# Mutations in a minibinder against ribosomal protein uL23

The target was bacterial large ribosomal subunit protein uL23.

Target sequence: MKDLYQVIRRPVVTEKSERLGAKENSVVFEVHRQATKHDIQRAVEKIFNVKVKRVRTLRMAKKRRRIQRGYALKKPSWKKAVVTLAEGHRIDFYEGVKA

Starting binder: SREEVRREVREFEERLVARFRIFFGMSEREARRLARRMIEIVRRYPMREERERALRRMFREELRDYPEEQVRRRAGTLLKAARELNEVLRQ

Co-folded model of the target and the binder:
Amino acid sequence: MKDLYQVIRRPVVTEKSERLGAKENSVVFEVHRQATKHDIQRAVEKIFNVKVKRVRTLRMAKKRRRIQRGYALKKPSWKKAVVTLAEGHRIDFYEGVKA
Amino acid sequence: SREEVRREVREFEERLVARFRIFFGMSEREARRLARRMIEIVRRYPMREERERALRRMFREELRDYPEEQVRRRAGTLLKAARELNEVLRQ
């Protein structure tokens, strides 16, 4: 992608992603659907001034919420990136900071 | 060159906008306002001590709804970035 500043959408902060950070020095992002692993590595390195060891991506299925007559679309499908940082590099997230 | 400086300032602004959006969940409009305020402070205060005092005051005013330790951790990184921009502006 030409605009690296649009590649990273938001952090994914869950109990599972926090354990992954502690275990493997990895951070999890929602990213642009068209972003390649290379785009994601470049964006993370540039935005956060860190070195990336590897990037893994996967497509997350859309999420639906039960309503009176079935389901409404709660969250469309999206792309998840698990970014492992090189030794000595970290990205800290604010858990629940802006509720 | 003047064109290179303008490009570096634009990239600095975009990097700050991205950081504010990603780390604090701000809207793009709010993140850009804060980024531009930081750039104005760097332009106004060539001396490091006055610049960093002004930036820390801005962080206290604008980020008061966030945990103090988290703001303090980010402040160091943001102050370093501001020093780098100052070098670009003053060369």
């Amino acid at each position: 992608m030409k605009d690296l500043y649009q590649v990273i959408r938001r952090p994914v902060v869950t109990e599972k992603s926090e354990r992954l950070g502690a275990k493997e020095n990895s951070v999890v992002f929602e990213v642009h659907r068209q972003a390649t692993k290379h785009d994601i590595q470049r964006a993370v390195e540039k935005i956060f001034n860190v070195k990336v060891k590897r990037v893994r991506t996967l497509r997350m299925a859309k999420k639906r919420r039960r309503i009176q007559r079935g389901y409404a679309l709660k969250k469309p499908s999206w792309k998840k990136a698990v970014v492992t940082l090189a030794e000595g590099h970290r990205i800290d997230f604010y858990e629940g900071v802006k509720a | 060159s003047r064109e290179e400086v303008r490009r570096e300032v634009r990239e600095f602004e975009e990097r700050l906008v991205a950081r504010f959006r990603i780390f604090f969940g701000m809207s793009e409009r709010e993140a850009r306002r804060l980024a531009r305020r930081m750039i104005e402070i760097v332009r106004r205060y060539p001396m490091r001590e006055e610049r960093e005092r002004a930036l820390r005051r801005m962080f206290r005013e604008e980020l008061r709804d966030y945990p103090e330790e988290q703001v303090r951790r980010r402040a160091g990184t943001l102050l370093k970035a501001a020093r780098e921009l100052n070098e670009v502006l003053r060369q």

All structures and effects on binding described here were predicted by computation, not measured.

## 1. Arg21→Val

Binder Arg21, in helix 1, only grazed target Tyr5 and Gln6. Replacing it with valine was computed to be strongly unfavorable relative to the starting design, and no reliable binding pose emerged. Such light contacts hardly explain this, though valine's low helix propensity may have contributed.

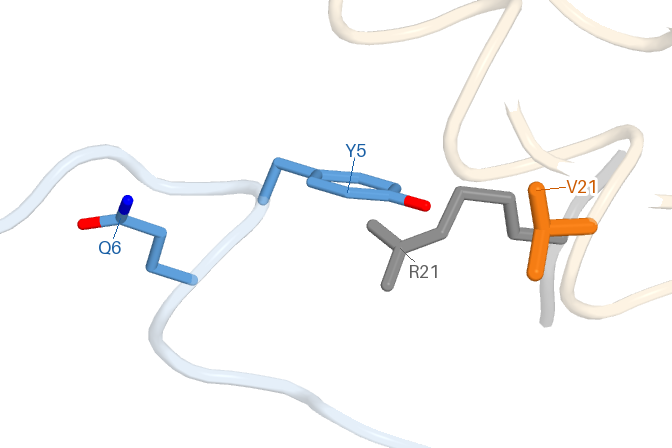
Arg21→Val, with the old side chain in gray, the new one in orange, and target Tyr5 and Gln6 in blue. Here and below, any dashes link polar atoms that lie close in one sampled model; a bond that most other predictions lack is treated as absent in the text.

## 2. Glu14→Ile

Isoleucine replaced Glu14 of helix 1, which rested against target Tyr5. Compared with the starting design, this was computed to be very unfavorable. The binder could no longer be placed confidently, perhaps because a branched, nonpolar side chain fitted poorly where flexible glutamate had been.

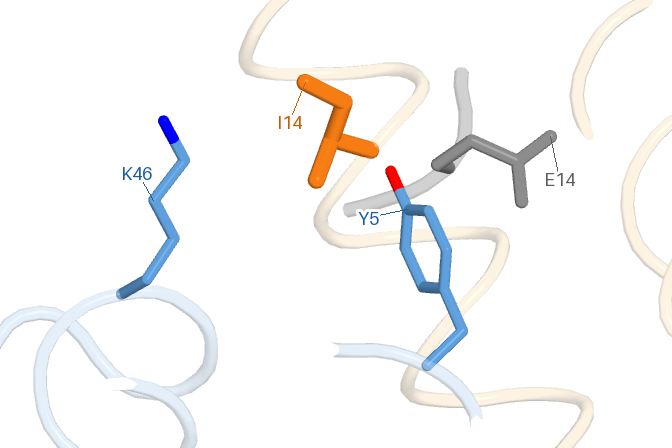
Glu14→Ile beside target Tyr5 and Lys46.

## 3. Gln70→Glu

In helix 4, binder Gln70 lay against target Tyr94. Glutamate there was computed to be about neutral, so the starting design stayed. Glu70 made no lasting target contact, and binder Ile22 lost touch with target Ile47, suggesting that neither contact was essential.

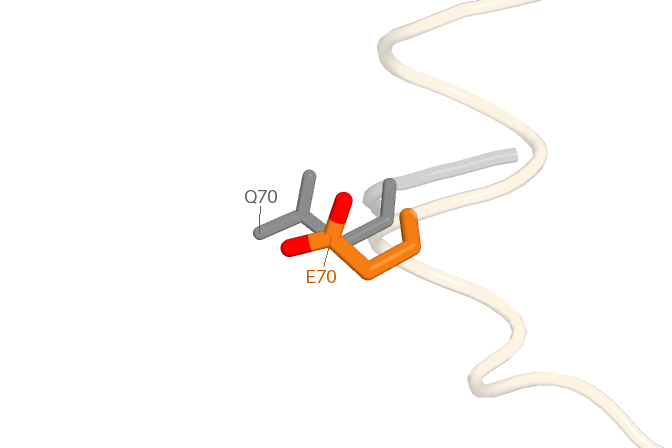
Gln70→Glu, with the old binder superimposed on the new pose.

## 4. Ile22→Val

This mutation shortened Ile22, a helix 1 residue nestled against target Ile8, Ile47 and Phe48. It was computed to be highly unfavorable against the starting design and left the pose uncertain. Valine, one carbon smaller, may not have reached far enough into this hydrophobic patch.

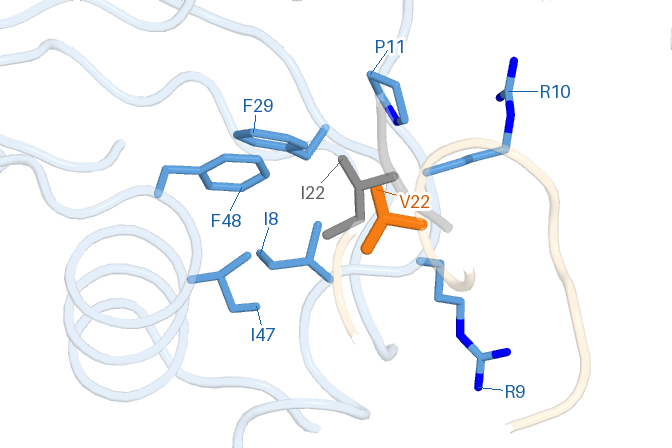
Ile22→Val among target residues including Ile8, Pro11, Ile47 and Phe48.

## 5. Arg19→Trp

Arg19 of helix 1 leaned on target Ile47 and hydrogen-bonded to its backbone. Putting tryptophan there in the starting design was computed to be strongly unfavorable. No convincing complex was predicted, possibly because the broad, rigid ring could not fit where a flexible chain had lain.

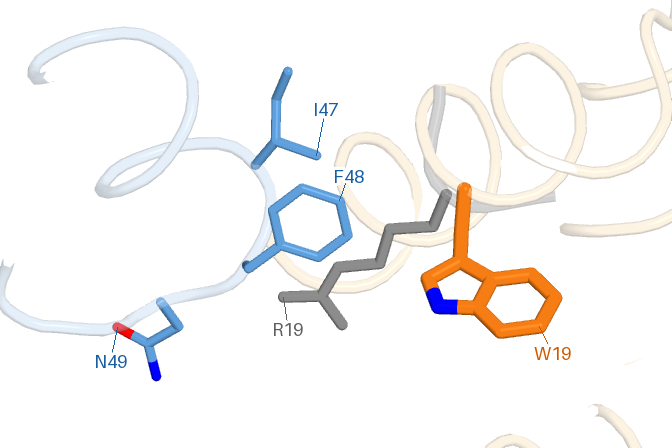
Arg19→Trp near target Ile47, Phe48 and Asn49.

## 6. Glu11→Gln

Binder Glu11, in helix 1, formed a salt bridge with target Lys46. The glutamine mutant was computed to be unfavorable, leaving the starting design ahead. Its pose was unreliable. Since glutamine is similar in size but uncharged, loss of the salt bridge was a plausible cause.

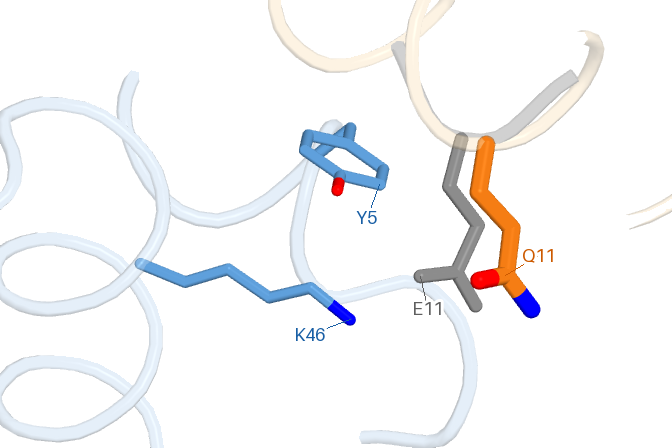
Glu11→Gln overlaid on the earlier pose, with target Tyr5 and Lys46.

## 7. Arg19→Met

Methionine took the place of binder Arg19, which had touched target Ile47 and bonded to its backbone. The mutation was computed to be favorable, and this mutant became the best design so far.

Met19 contacted both Ile47 and Phe48 of the target, and the pose shifted. Binder Arg15 gained hydrogen bonds to the target backbone at Lys46 and Ile47, and binder Ala18 met target Tyr5. In exchange, binder Ile22 left target Ile47 and Phe48, and binder Arg74 lost its bond to the backbone of target Asp92. A slim, flexible, nonpolar chain probably suited this hydrophobic surface better than charged arginine or bulky tryptophan.

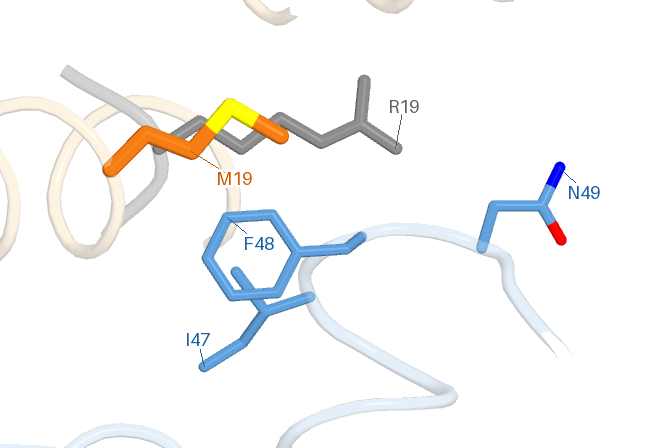
Arg19→Met alongside target Ile47, Phe48 and Asn49.

## 8. Ala18→Met

In the Met19 design, Ala18 of helix 1 sat against target Tyr5 and Ile47. Enlarging it to methionine was computed to be very unfavorable. The prediction settled on no clear pose, suggesting that the helix approached the target too closely here for a long side chain.

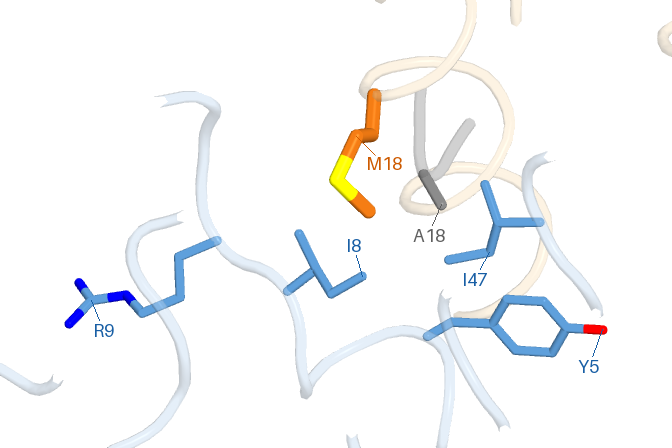
Ala18→Met with target Tyr5, Ile8, Arg9 and Ile47.

## 9. Arg15→Phe

Arg15 of helix 1 touched target Tyr5 and Ile47 and hydrogen-bonded to the backbone of Lys46 and Ile47. Against the Met19 design, phenylalanine was computed to be sharply unfavorable, with no trustworthy pose. Its ring cannot donate those hydrogen bonds, which likely mattered.

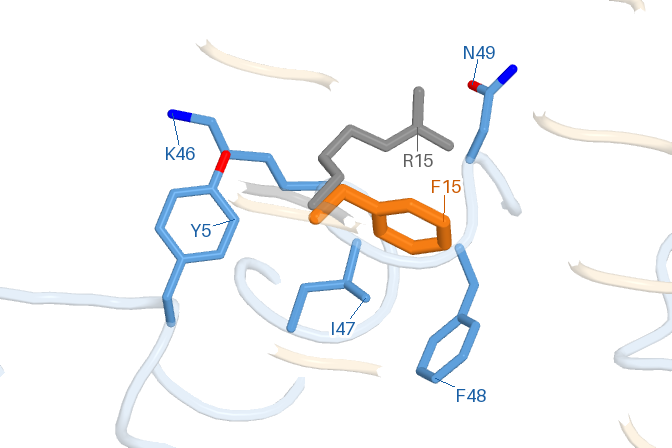
Arg15→Phe overlaid on the earlier pose, near target Tyr5, Lys46 and Ile47.

## 10. Met19→Gln

Binder Met19, lying against target Ile47 and Phe48, was changed to glutamine. This was computed to be strongly unfavorable, so methionine stayed. The mutant had no dependable pose. Because glutamine is about as long as methionine but polar, the position seemed to need hydrophobicity as well as a suitable shape.

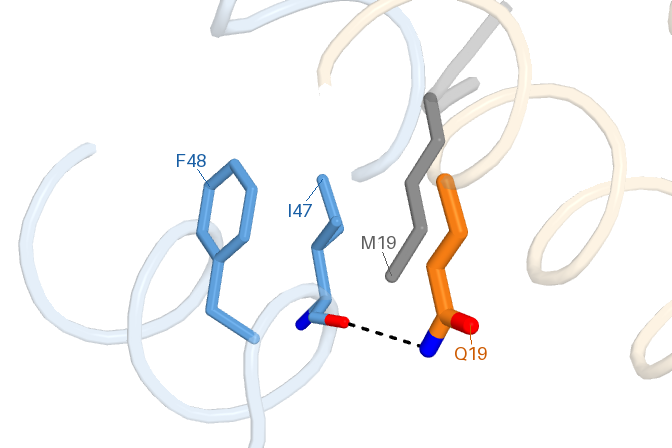
Met19→Gln next to target Ile47 and Phe48.

## 11. Arg48→Ser

Binder Arg48, in helix 3, had no persistent contact with the target. Serine was computed to make little difference and was not kept. It formed no steady contact either, as expected for a position outside the interface.

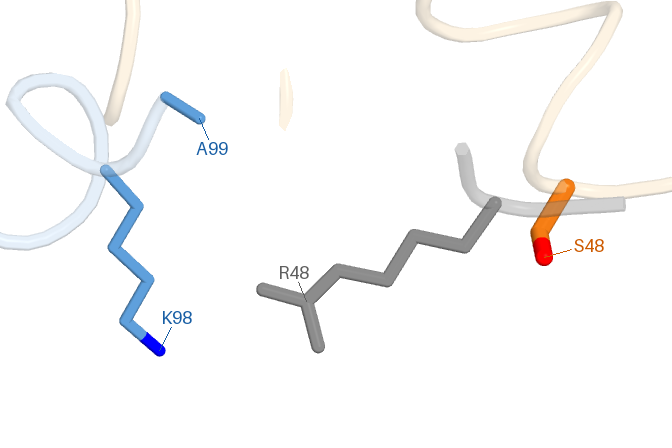
Binder Arg48→Ser, shown with target Lys98 and Ala99.

## 12. Thr77→Val

Thr77 of helix 4 touched target Phe48 and hydrogen-bonded to the backbone of target Asp92. Valine was computed to be strongly favorable and joined Met19 in the best design so far.

Val77 nestled against target Phe48, Ile91 and Phe93. Binder Arg73 and Arg74 gained salt bridges to target Asp92, and binder Lys80 bonded to the backbone of target Phe48, although Arg73 lost contact with target Phe93. Swapping a hydroxyl for a methyl preserved the compact shape and probably gave this hydrophobic cluster a better partner.

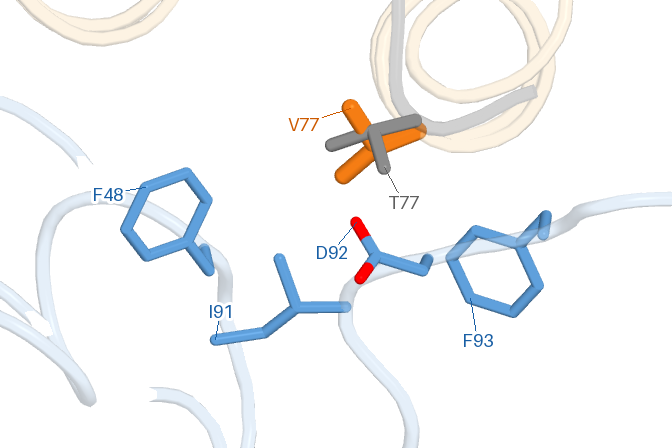
Thr77→Val amid target Phe48, Ile91, Asp92 and Phe93.

## 13. Arg74→Tyr

Tyrosine replaced Arg74 of helix 4, by then salt-bridged to target Asp92. Computed to be favorable, the mutation was carried forward with Met19 and Val77.

Tyr74 lay against target Pro11 and Phe93. Binder Ile22 also reached Pro11, while binder Phe23 and Arg73 reached Phe93. The salt bridges to target Asp92 disappeared, as did bonds from binder Lys80 to the target backbone at Phe48 and Asn49. Broader nonpolar contact apparently outweighed these polar losses.

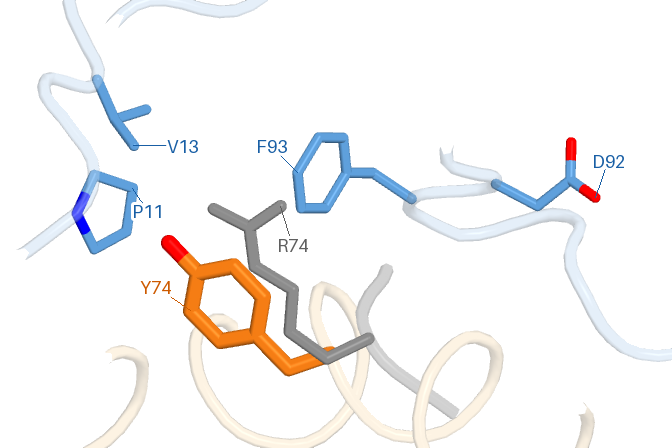
Arg74→Tyr beside target Pro11, Val13, Asp92 and Phe93.

## 14. Val77→Tyr

Binder Val77 sat against target Phe48, Ile91 and Phe93. Relative to the best design so far, tyrosine there was computed to be highly unfavorable.

Tyr77 gave up those contacts for a hydrogen bond to the backbone of target Asp92, and the pose moved. Binder Met19 lost target Ile47 and Phe48, while new contacts formed with target Tyr5 and Tyr94. The ring was probably too large for the site and displaced the binder.

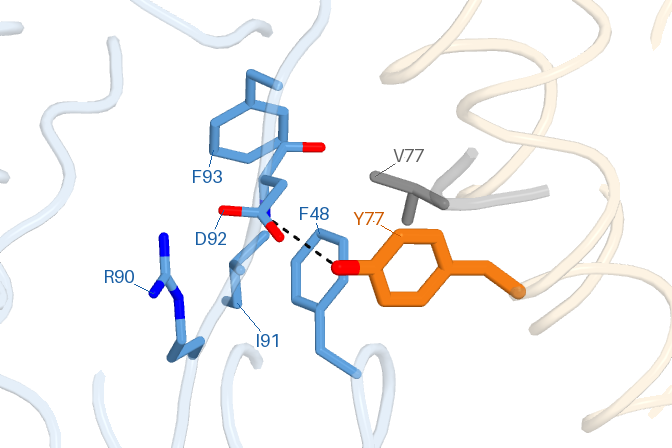
Val77→Tyr with target Phe48, Ile91, Asp92 and Phe93.

## 15. Phe12→Ile

Phe12 of helix 1 made no sustained target contact. Its change to isoleucine was computed to be roughly neutral and was not retained. Ile12 likewise stayed clear of the target, suggesting that either hydrophobic residue would serve.

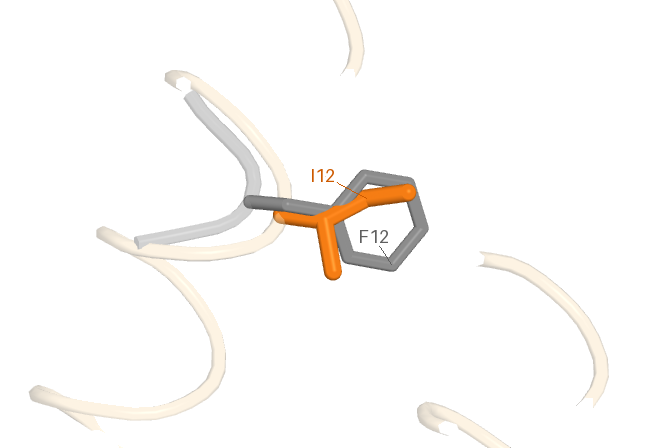
Phe12→Ile, with no target residue near enough to show.

## 16. Arg72→Tyr

Arg72, in helix 4, merely brushed target Tyr94. With tyrosine there, computed binding was essentially unchanged, and the best design so far stood. Tyr72 contacted target Tyr94 and Val97, but binder Glu69 stopped resting on Tyr94, so gain and loss may have canceled.

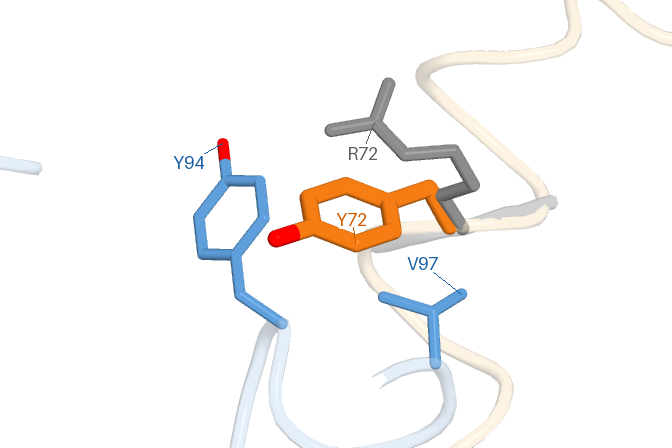
Arg72→Tyr near target Tyr94 and Val97.

## 17. Arg73→Val

Arg73 of helix 4 lay across target Val13, Phe93 and Tyr94 and formed a salt bridge with target Glu18. It also hydrogen-bonded to Tyr94, both backbone to backbone and through a separate bond. Valine was computed to be strongly unfavorable against the best design so far.

Val73 kept the nonpolar contacts and the backbone bond, but lost the salt bridge and the other hydrogen bond. Binder Glu14, Phe23 and Glu69 also lost contacts. Arginine's reach and charged tip therefore seemed important.

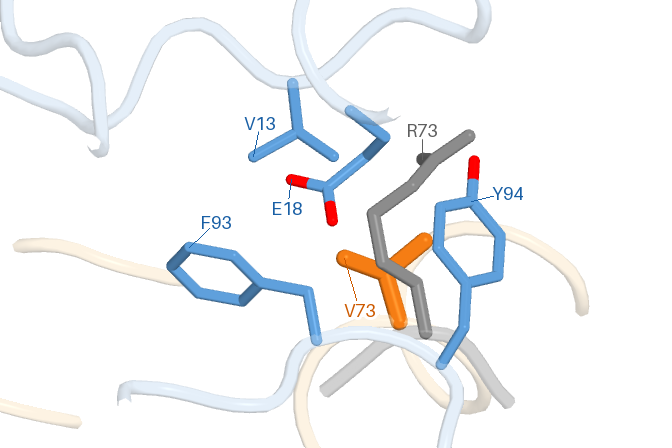
Arg73→Val among target Val13, Glu18, Phe93 and Tyr94.

## The best design and what the predictions favored

The best design overall was Arg19→Met/Arg74→Tyr/Thr77→Val. It was computed to be far more favorable than the start, with a confidently predicted interface.

Its sequence: SREEVRREVREFEERLVAMFRIFFGMSEREARRLARRMIEIVRRYPMREERERALRRMFREELRDYPEEQVRRYAGVLLKAARELNEVLRQ

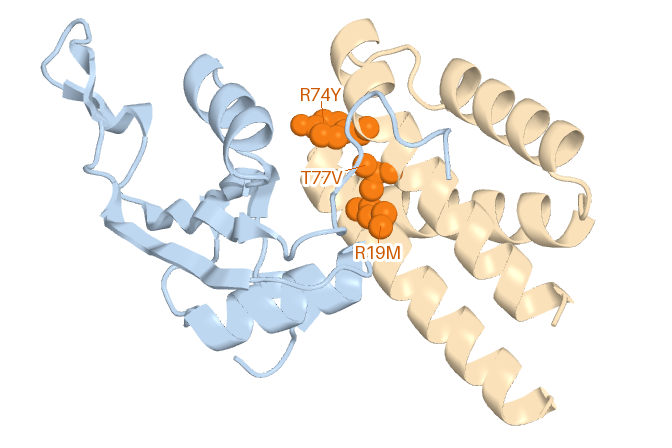
The whole final complex, with the target in pale blue, the binder in pale orange and the mutated side chains as orange spheres.

The predictions favored covering target Ile8, Pro11, Ile47, Phe48, Ile91 and Phe93 with well-fitted hydrophobic side chains from helices 1 and 4. On the binder, that meant small Ala18, flexible Met19, Ile22 rather than the shorter valine, aromatic Tyr74 and compact Val77, alongside Phe23, which was never varied.

Around this core, they favored binder Arg15 for bonding to the target backbone and binder Arg73 for reaching target Glu18 and Tyr94. Binder Glu11, Glu14 and Arg21 were also best left alone, though the reasons were less clear. Binder positions 12, 48, 70 and 72 tolerated the substitutions tried. The changes to avoid were excess bulk at 18, 19 or 77, polar side chains at 19 or 77, and nonpolar replacements for the arginines at 15 and 73.